The target was the VCBS repeat-containing protein of Amylibacter cionae, possibly a single domain of it.

Target sequence: MLGDNLEWSRLTVTASDPASSYEIQLRSEVFEDVAPRLADLDGDDVPEVVVVQSHPRKGAQLAIYGPAGKRTATPYIGTRYRWLAPVGIADFNGDGAIDLAYVDRPHLFKGLQIWSYRDGNLHEVATVPDLTNHSIGEETIEGGLRYCDGRPEIVLADGGRAWVVVVYHQSGAFVRQTLGPYSPDAVKAALSRC

Starting nanobody, numbered sequentially along the chain: QVQLVESGGGLVQAGGSLRLSCAASERTDNIPLIGWFRQAPGKEREFVAAIFTDDNSTDYADSVKGRFTISRDNNKNTISLQMNSLKPEDTAVYYCAAITSPRPRPGLSWFDHWGQGTQVTVSS

Modelled complex:
Amino acid sequence: MLGDNLEWSRLTVTASDPASSYEIQLRSEVFEDVAPRLADLDGDDVPEVVVVQSHPRKGAQLAIYGPAGKRTATPYIGTRYRWLAPVGIADFNGDGAIDLAYVDRPHLFKGLQIWSYRDGNLHEVATVPDLTNHSIGEETIEGGLRYCDGRPEIVLADGGRAWVVVVYHQSGAFVRQTLGPYSPDAVKAALSRC
Amino acid sequence: QVQLVESGGGLVQAGGSLRLSCAASERTDNIPLIGWFRQAPGKEREFVAAIFTDDNSTDYADSVKGRFTISRDNNKNTISLQMNSLKPEDTAVYYCAAITSPRPRPGLSWFDHWGQGTQVTVSS
């Protein structure tokens, strides 16, 4: 977990080919992520860092960093003490651009947000309502991605945590499908099979 | 710095009701997130209900949704938990807890102020 017991404003990124490292240092913000992610968002074989960071007055955003610094980010939620819970990184709609997914305010708004990365910027693709992947007090984010015949699918719960739900792109739209009654084990099982 | 004191626990029959109160040493407007956790014997402490004091938005654990209601009275610096349709499974020590840090990710390690707890026992 980043930043838990010292300074939560610093992240070190290390590469092995070629060997190099760089640091990300926040000034008035903190990293509020359980697990930052590396992904090659623009296809140049140099992974970007995708991480949740939090502003003391504006709440959270999903930020993208490279060796030269911050490249772009989603908008801040706009209200302090509001968080977002990452889901995954994939080309969800099959358009060749890598997409980022998270649940916006998993305790309140419960909206699955999907953003596309193009030309150094993020563009909103979709919001799928009434979905969550985190409850207050949980130390980890539930759910994630599975791949079914090469198609990335998002597994999480409905907003009331009554049902396990999968979200995927089909025929020009994001579709949600109920898989069965919710339990933490049912979510885990859904991630490992189609 | 913020002090939280619970009251209202006790013994109640299944199907009954109980109201817990949490008194805060400061105005609740100054406590961004405050709520209730519970711990049954031999189990981990679990989330029950919380209120975001900036807009009074609420969240509940699935196991209590529809039966429990959290409310805030800023004039009395209190947060209350109305517990209806109580079940033996609701038996636990109930803790009032608060997040005063600017960190918006609510996990157990973020709750930096805790009350001493009040026992709730639901008999069958």
């Amino acid at each position: 977990m980043l930043g838990d017991n010292l300074e939560w404003s610093r992240l070190t990124v290390t590469a092995s080919d070629p060997a190099s490292s760089y640091e990300i240092q926040l000034r008035s913000e903190v990293f509020e992520d359980v697990a930052p992610r590396l992904a090659d968002l623009d296809g140049d074989d140099v992974p970007e860092v995708v991480v949740v960071q939090s502003h003391p007055r504006k709440g959270a955003q999903l930020a993208i960093y490279g060796p030269a610094g911050k490249r772009t980010a989603t908008p801040y939620i706009g209200t302090r003490y509001r968080w977002l819970a990452p889901v995954g990184i994939a080309d969800f709609n099959g358009d060749g651009a890598i997409d980022l997914a998270y649940v916006d305010r998993p305790h309140l708004f419960k909206g699955l947000q999907i953003w596309s990365y193009r030309d150094g910027n993020l563009h909103e693709v979709a919001t799928v309502p009434d979905l969550t992947n985190h409850s207050i007090g949980e130390e980890t984010i539930e759910g994630g991605l599975r791949y079914c015949d090469g198609r990335p699918e998002i597994v999480l719960a409905d907003g009331g945590r009554a049902w396990v739900v999968v979200v995927y792109h089909q025929s020009g739209a994001f579709v949600r499908q109920t898989l069965g009654p919710y339990s933490p084990d049912a979510v885990k099982a859904a991630l490992s099979r189609c | 710095q913020v002090q939280l004191v619970e009251s209202g626990g006790g013994l109640v029959q299944a199907g009954g009701s109980l109201r817990l109160s949490c008194a805060a040493s400061e105005r609740t407007d100054n406590i961004p997130l405050i709520g209730w956790f519970r711990q049954a014997p031999g189990k981990e402490r679990e989330f029950v209900a919380a209120i975001f004091t900036d807009d009074n938005s609420t969240d509940y654990a699935d196991s209590v949704k529809g039966r429990f209601t959290i409310s805030r009275d800023n004039n009395k610096n209190t947060i209350s938990l109305q517990m209806n349709s109580l079940k033996p499974e609701d038996t636990a020590v109930y803790y009032c807890a608060a997040i005063t840090s600017p960190r918006p990710r609510p996990g157990l390690s973020w709750f930096d102020h805790w009350g001493q707890g009040t026992q709730v026992t639901v008999s069958s």

Every structure and binding outcome described here came from computation, not from experiment.

The first round made the swap F52P in CDR2 of the binder, and predicted binding was far weaker. The phenylalanine had rested against target R82 and L108, whereas the proline variant could not be placed on the target with confidence. Proline has no aromatic face and restricts the backbone, and either property may have mattered. The starting design remained the parent, the best design so far and the basis for the next swap.

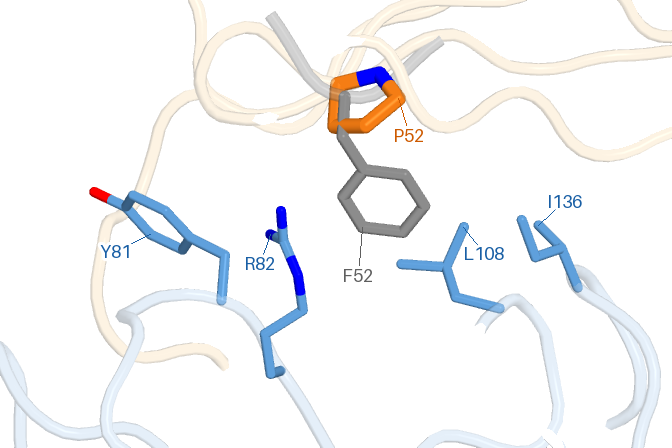
F52P overlaid on the parent's pose near target Y81, R82, L108 and I136, with the old side chain in gray, the new one in orange and target residues in blue. Here and below, any dashes link polar atoms that lie close in one sampled model; the text counts only contacts that most of the models share.

P106D, in CDR3, was predicted to destabilize the complex severely. The parent's proline lay against target H107 and I136 and formed a backbone-to-backbone hydrogen bond with target G137. No reliable pose emerged for the variant. Aspartate probably put a charge where a nonpolar ring had fitted, while also loosening the loop.

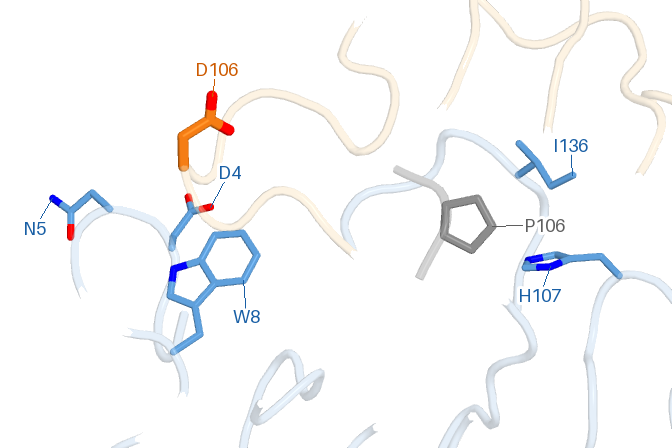
P106D overlaid on the parent's pose, with target D4, N5, W8, H107 and I136.

Round three tried F52I, which scored far below the parent. Isoleucine kept the position hydrophobic, yet the model found no convincing binding mode. This suggested that a short, branched side chain could not replace a flat ring against target R82 and L108.

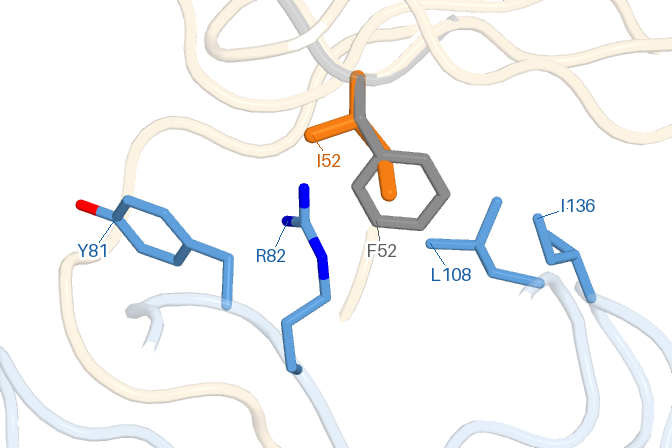
F52I overlaid on the parent's pose, among target Y81, R82, L108 and I136.

With F111Y in CDR3, the nanobody was much less likely to bind, by the model. F111 had leaned on target I136, and the variant's placement was uncertain. Since tyrosine differs only by a hydroxyl, the site may have lacked room for that group or a partner to hydrogen-bond with it.

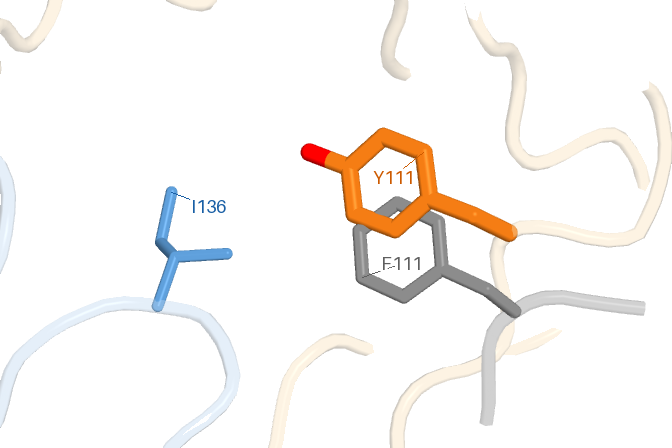
F111Y beside target I136.

The CDR3 swap G107Q left predicted binding about the same. Glycine had only grazed target G137, E138 and E139. Glutamine lay along E139 and hydrogen-bonded to both its side chain and its backbone, while binder R103 lost contact with target W8. The new bonds brought no net benefit, perhaps because they only replaced bonds to water, and the swap was not kept.

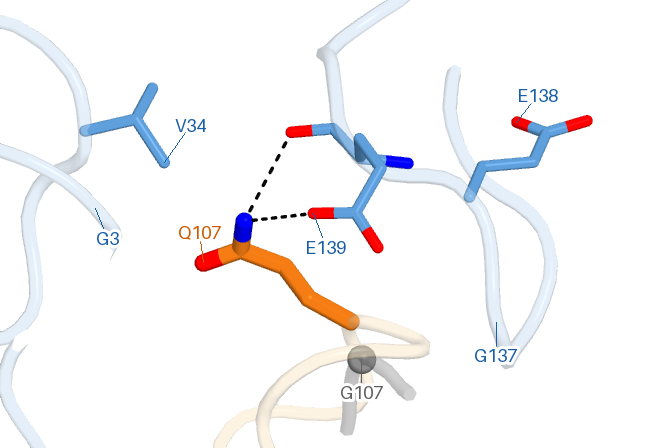
G107Q with target G3, V34, G137, E138 and E139.

G107S likewise scored level with the parent. Serine made contact with target E139 but added no hydrogen bond. The position thus appeared to tolerate small and medium polar side chains without rewarding them, and glycine stayed.

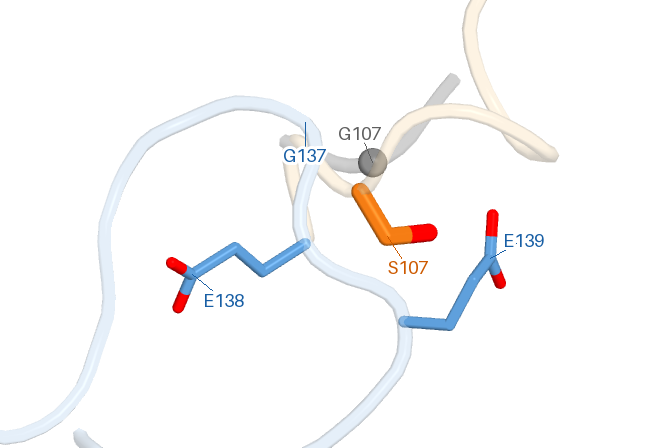
G107S next to target G137, E138 and E139.

Round seven combined F52I+G107S, and the pair was expected to reduce affinity sharply. The complex could not be modelled with confidence. Because G107S alone had been neutral and F52I alone very damaging, the loss of the ring at binder position 52 was the likely cause.

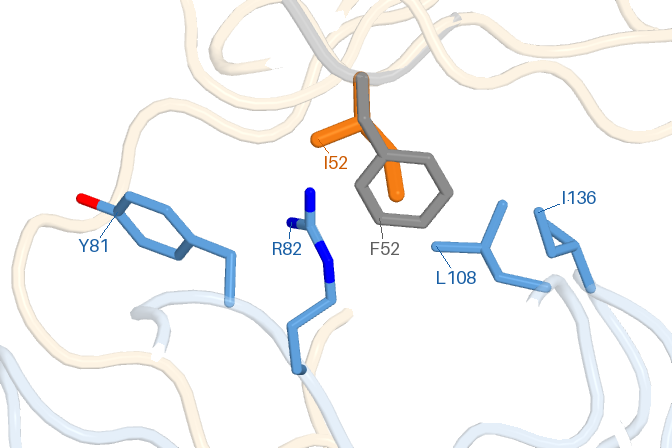
The F52I swap of the pair, overlaid on the parent's pose near target Y81, R82, L108 and I136.

For P32L+D59W, in CDR1 and CDR2 respectively, predicted binding was much weaker. In the parent, P32 touched target Y81 and D59 touched target H107, but the variant had no dependable pose. Leucine might have altered the shape of CDR1, or tryptophan might have crowded its surroundings. Neither swap was tried alone, so their effects could not be separated.

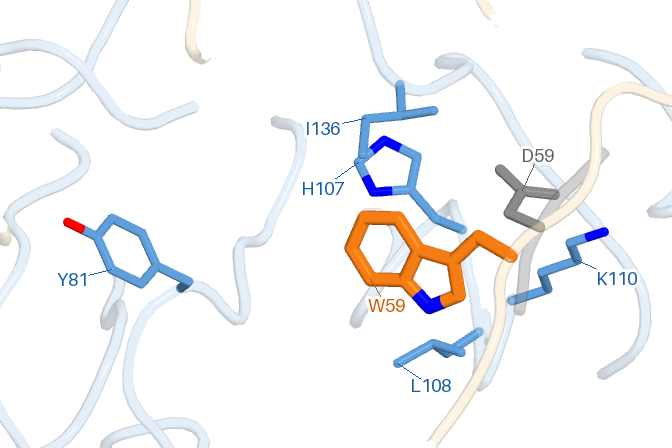
The D59W swap of the pair, with target Y81, H107, L108, K110 and I136.

S57G+S109G, spanning CDR2 and CDR3, scored below the parent. Binder S57 had sat against target L108, which glycine hardly reached. S109 had hydrogen-bonded through its backbone to target E139, whereas G109 held no consistent contact. Binder R103, R105 and P106 also lost their contacts with target W8, W83 and H107, respectively. Added flexibility may have unsettled the loops, although the loss could not be assigned to either glycine.

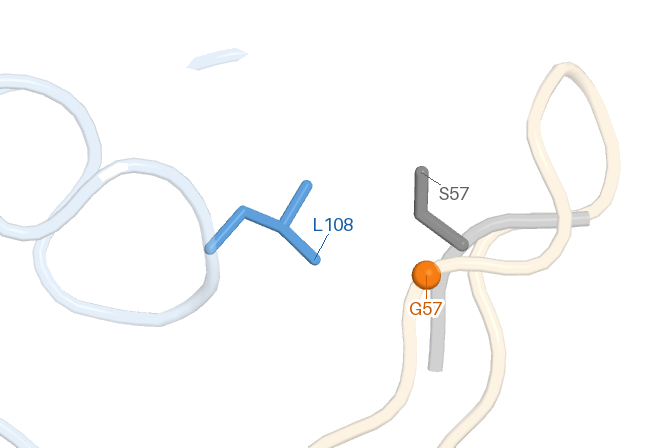
The S57G swap of the pair beside target L108.

Round ten introduced F111L, which was predicted to destabilize the complex. Leucine did not maintain the contact with target I136, and binder P104 came away from target E32, S54 and W83. A new contact between binder P102 and target Y81, and a backbone hydrogen bond between binder G107 and target E138, did not compensate. Taken with F111Y, this suggested that a plain phenyl ring best filled the site and helped to position CDR3.

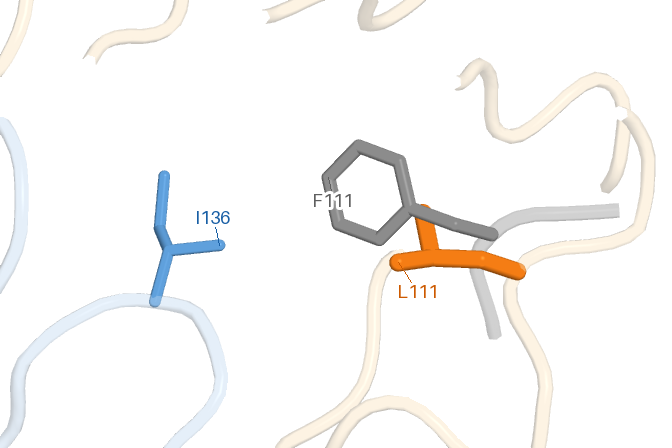
F111L beside target I136.

The CDR2 swap D55G made the nanobody less likely to bind, by the model. Aspartate had formed a salt bridge with target R82, and the glycine variant gave no trustworthy pose. Neighbouring binder D54 paired with the same arginine in the parent, but apparently did not suffice alone. After this round the starting design was still the parent.

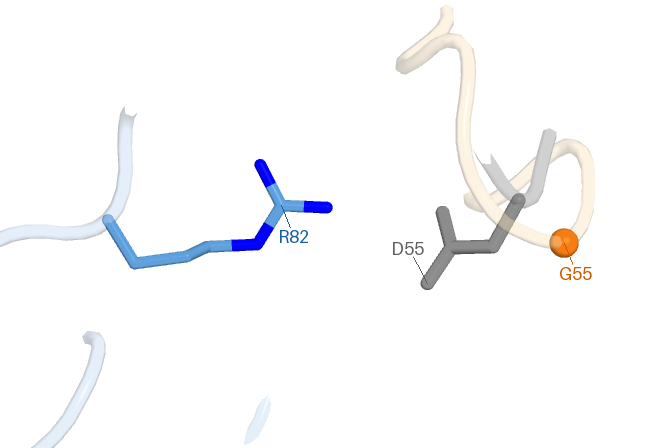
D55G beside target R82.

R105F, in CDR3, was expected to enhance affinity. Arginine had lain on target V34 and W83 without forming a salt bridge. Phenylalanine kept both contacts and reached target H134, while binder D62 gained a contact with target G160. A neutral ring probably suited this valine and tryptophan surface better than a flexible, charged side chain. The variant became the new parent.

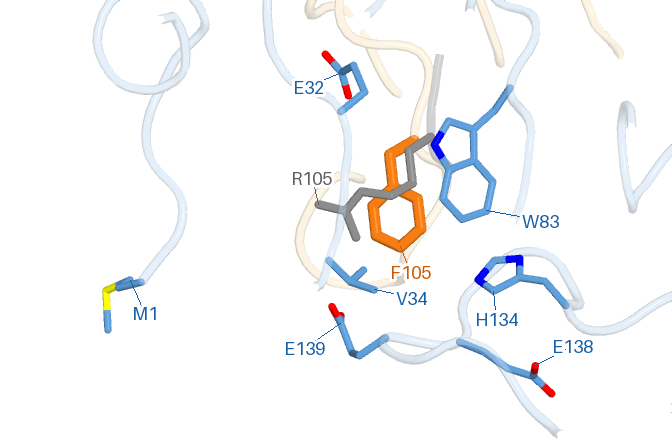
R105F with target M1, E32, V34, W83, H134, E138 and E139.

On that background, F52M scored far below the parent. Methionine still touched target R82 and L108, but binder D62, R103 and P104 lost contact with target G160, E32 and Y81, respectively. The local contacts did not explain so large a fall. Together with the proline and isoleucine results, however, it pointed to a need for a rigid aromatic side chain at this position.

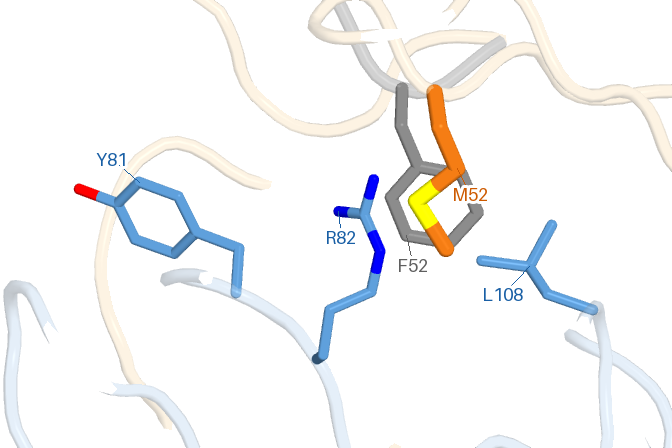
F52M among target Y81, R82 and L108.

Swapping the binder's own L108 in CDR3, as L108K, made no appreciable difference to predicted affinity. Lysine preserved the contact with target G137 and the backbone hydrogen bonds to target G137 and E139, although binder R103 slipped away from target E32. It formed no salt bridge despite the nearby glutamate. This position seemed to act mainly through its backbone, and leucine was retained.

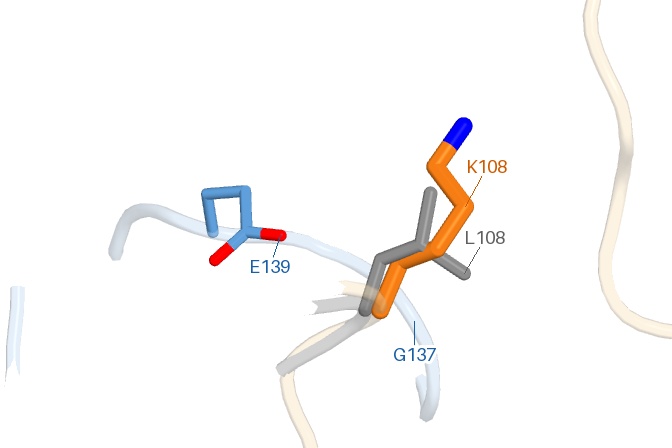
Binder L108K next to target G137 and E139.

Round fifteen made R103F in CDR3, and predicted binding was stronger. In the parent, arginine touched target N5 and E32, forming a salt bridge with E32 and a hydrogen bond to the backbone of target F31. Phenylalanine gave these up and settled against target V30, S54, H55 and P56. Binder D54 gained contacts with target R80 and Y81, and binder F105 with target E32, while binder D62 lost target R161. Covering this largely uncharged patch was apparently worth more than the salt bridge, and R103F joined R105F in the parent.

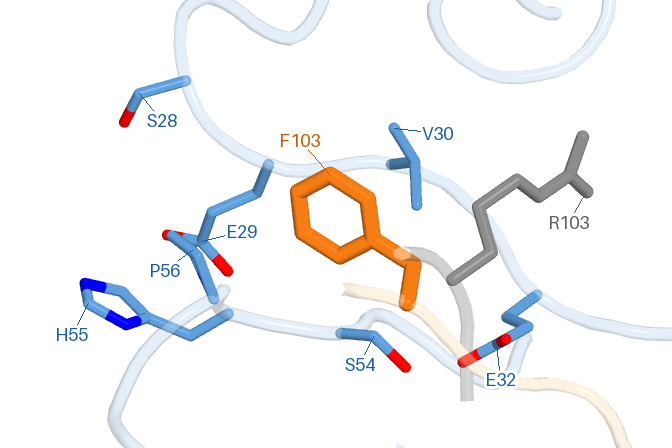
R103F with target S28, E29, V30, E32, S54, H55 and P56.

D59M, in CDR2, left the predicted stability of the complex essentially unchanged. Aspartate touched target H107 and I136. Methionine kept both and added target L108, and binder F52 picked up target Y81. The negative charge therefore seemed dispensable, but the extra nonpolar contact brought no clear gain, and the swap was not carried forward.

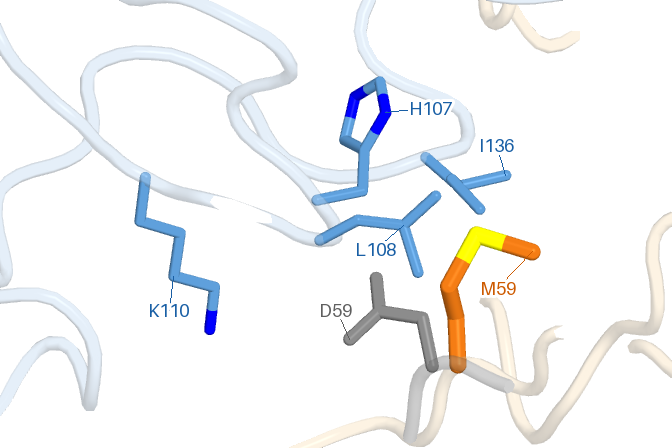
D59M near target H107, L108, K110 and I136.

Round seventeen paired F52W+F103Y, and the variant was predicted to stabilize the complex. In this parent, F52 rested only on target L108. Tryptophan spread across target R82, H107, L108 and I136 and hydrogen-bonded to the backbone of target Y81. Tyrosine at binder position 103 kept the contacts with target V30, S54, H55 and P56 and added a hydrogen bond to the backbone of target S28. Each swap preserved an aromatic ring while supplying a polar group that found a partner, but neither was tested alone, so the gain belonged to the pair. Both were kept.

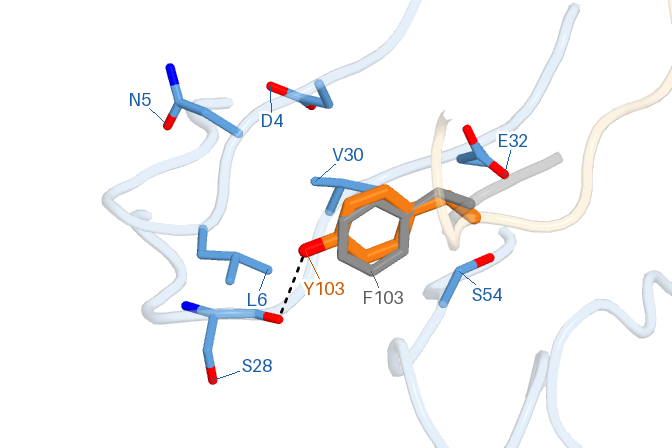
The F103Y swap of the pair, with target D4, N5, L6, S28, V30, E32 and S54.

That variant was the best design overall. It differed from the start by F52W+R103Y+R105F, scored far above it, and had a confidently modelled interface.

Final sequence: QVQLVESGGGLVQAGGSLRLSCAASERTDNIPLIGWFRQAPGKEREFVAAIWTDDNSTDYADSVKGRFTISRDNNKNTISLQMNSLKPEDTAVYYCAAITSPYPFPGLSWFDHWGQGTQVTVSS

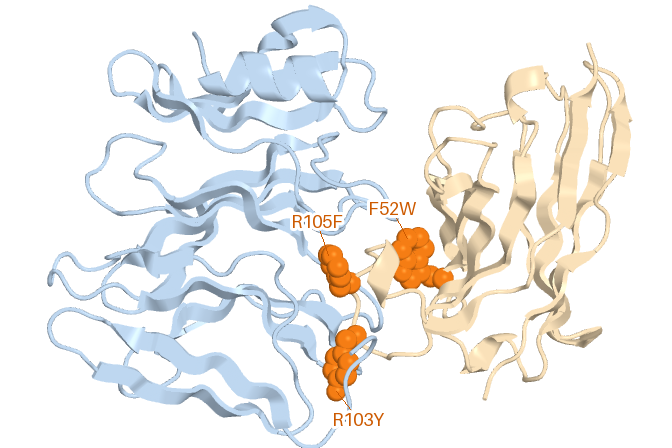
The whole final complex, with the target in pale blue, the binder in pale orange and the side chains that differ from the start as orange spheres.

Against this target, the predictions favored aromatic side chains at four binder positions, set on a surface formed mostly by target loops. Position 52 called for phenylalanine or, as tested alongside Y103, tryptophan against target R82 and L108. Position 103 did well with phenylalanine, or tyrosine in that same pairing, on target V30, S54, H55 and P56. Position 105 preferred phenylalanine to arginine over target V34 and W83, and position 111 preferred phenylalanine to both tyrosine and leucine against target I136.

Around these rings, the predictions favored keeping binder D55, which together with D54 paired with target R82, and binder P106, which lay against target H107 and I136. Backbone hydrogen bonds from binder positions 106, 108 and 109 held CDR3 along target G137 and E139 in the modelled complex. Binder positions 59, 107 and 108 accepted the single swaps tried there without benefit, so added contacts did not in themselves mean stronger predicted binding. The changes to avoid, by the model, were a non-aromatic residue at 52, aspartate at 106, glycine at 55, tyrosine or leucine at 111, and the pairs P32L+D59W and S57G+S109G.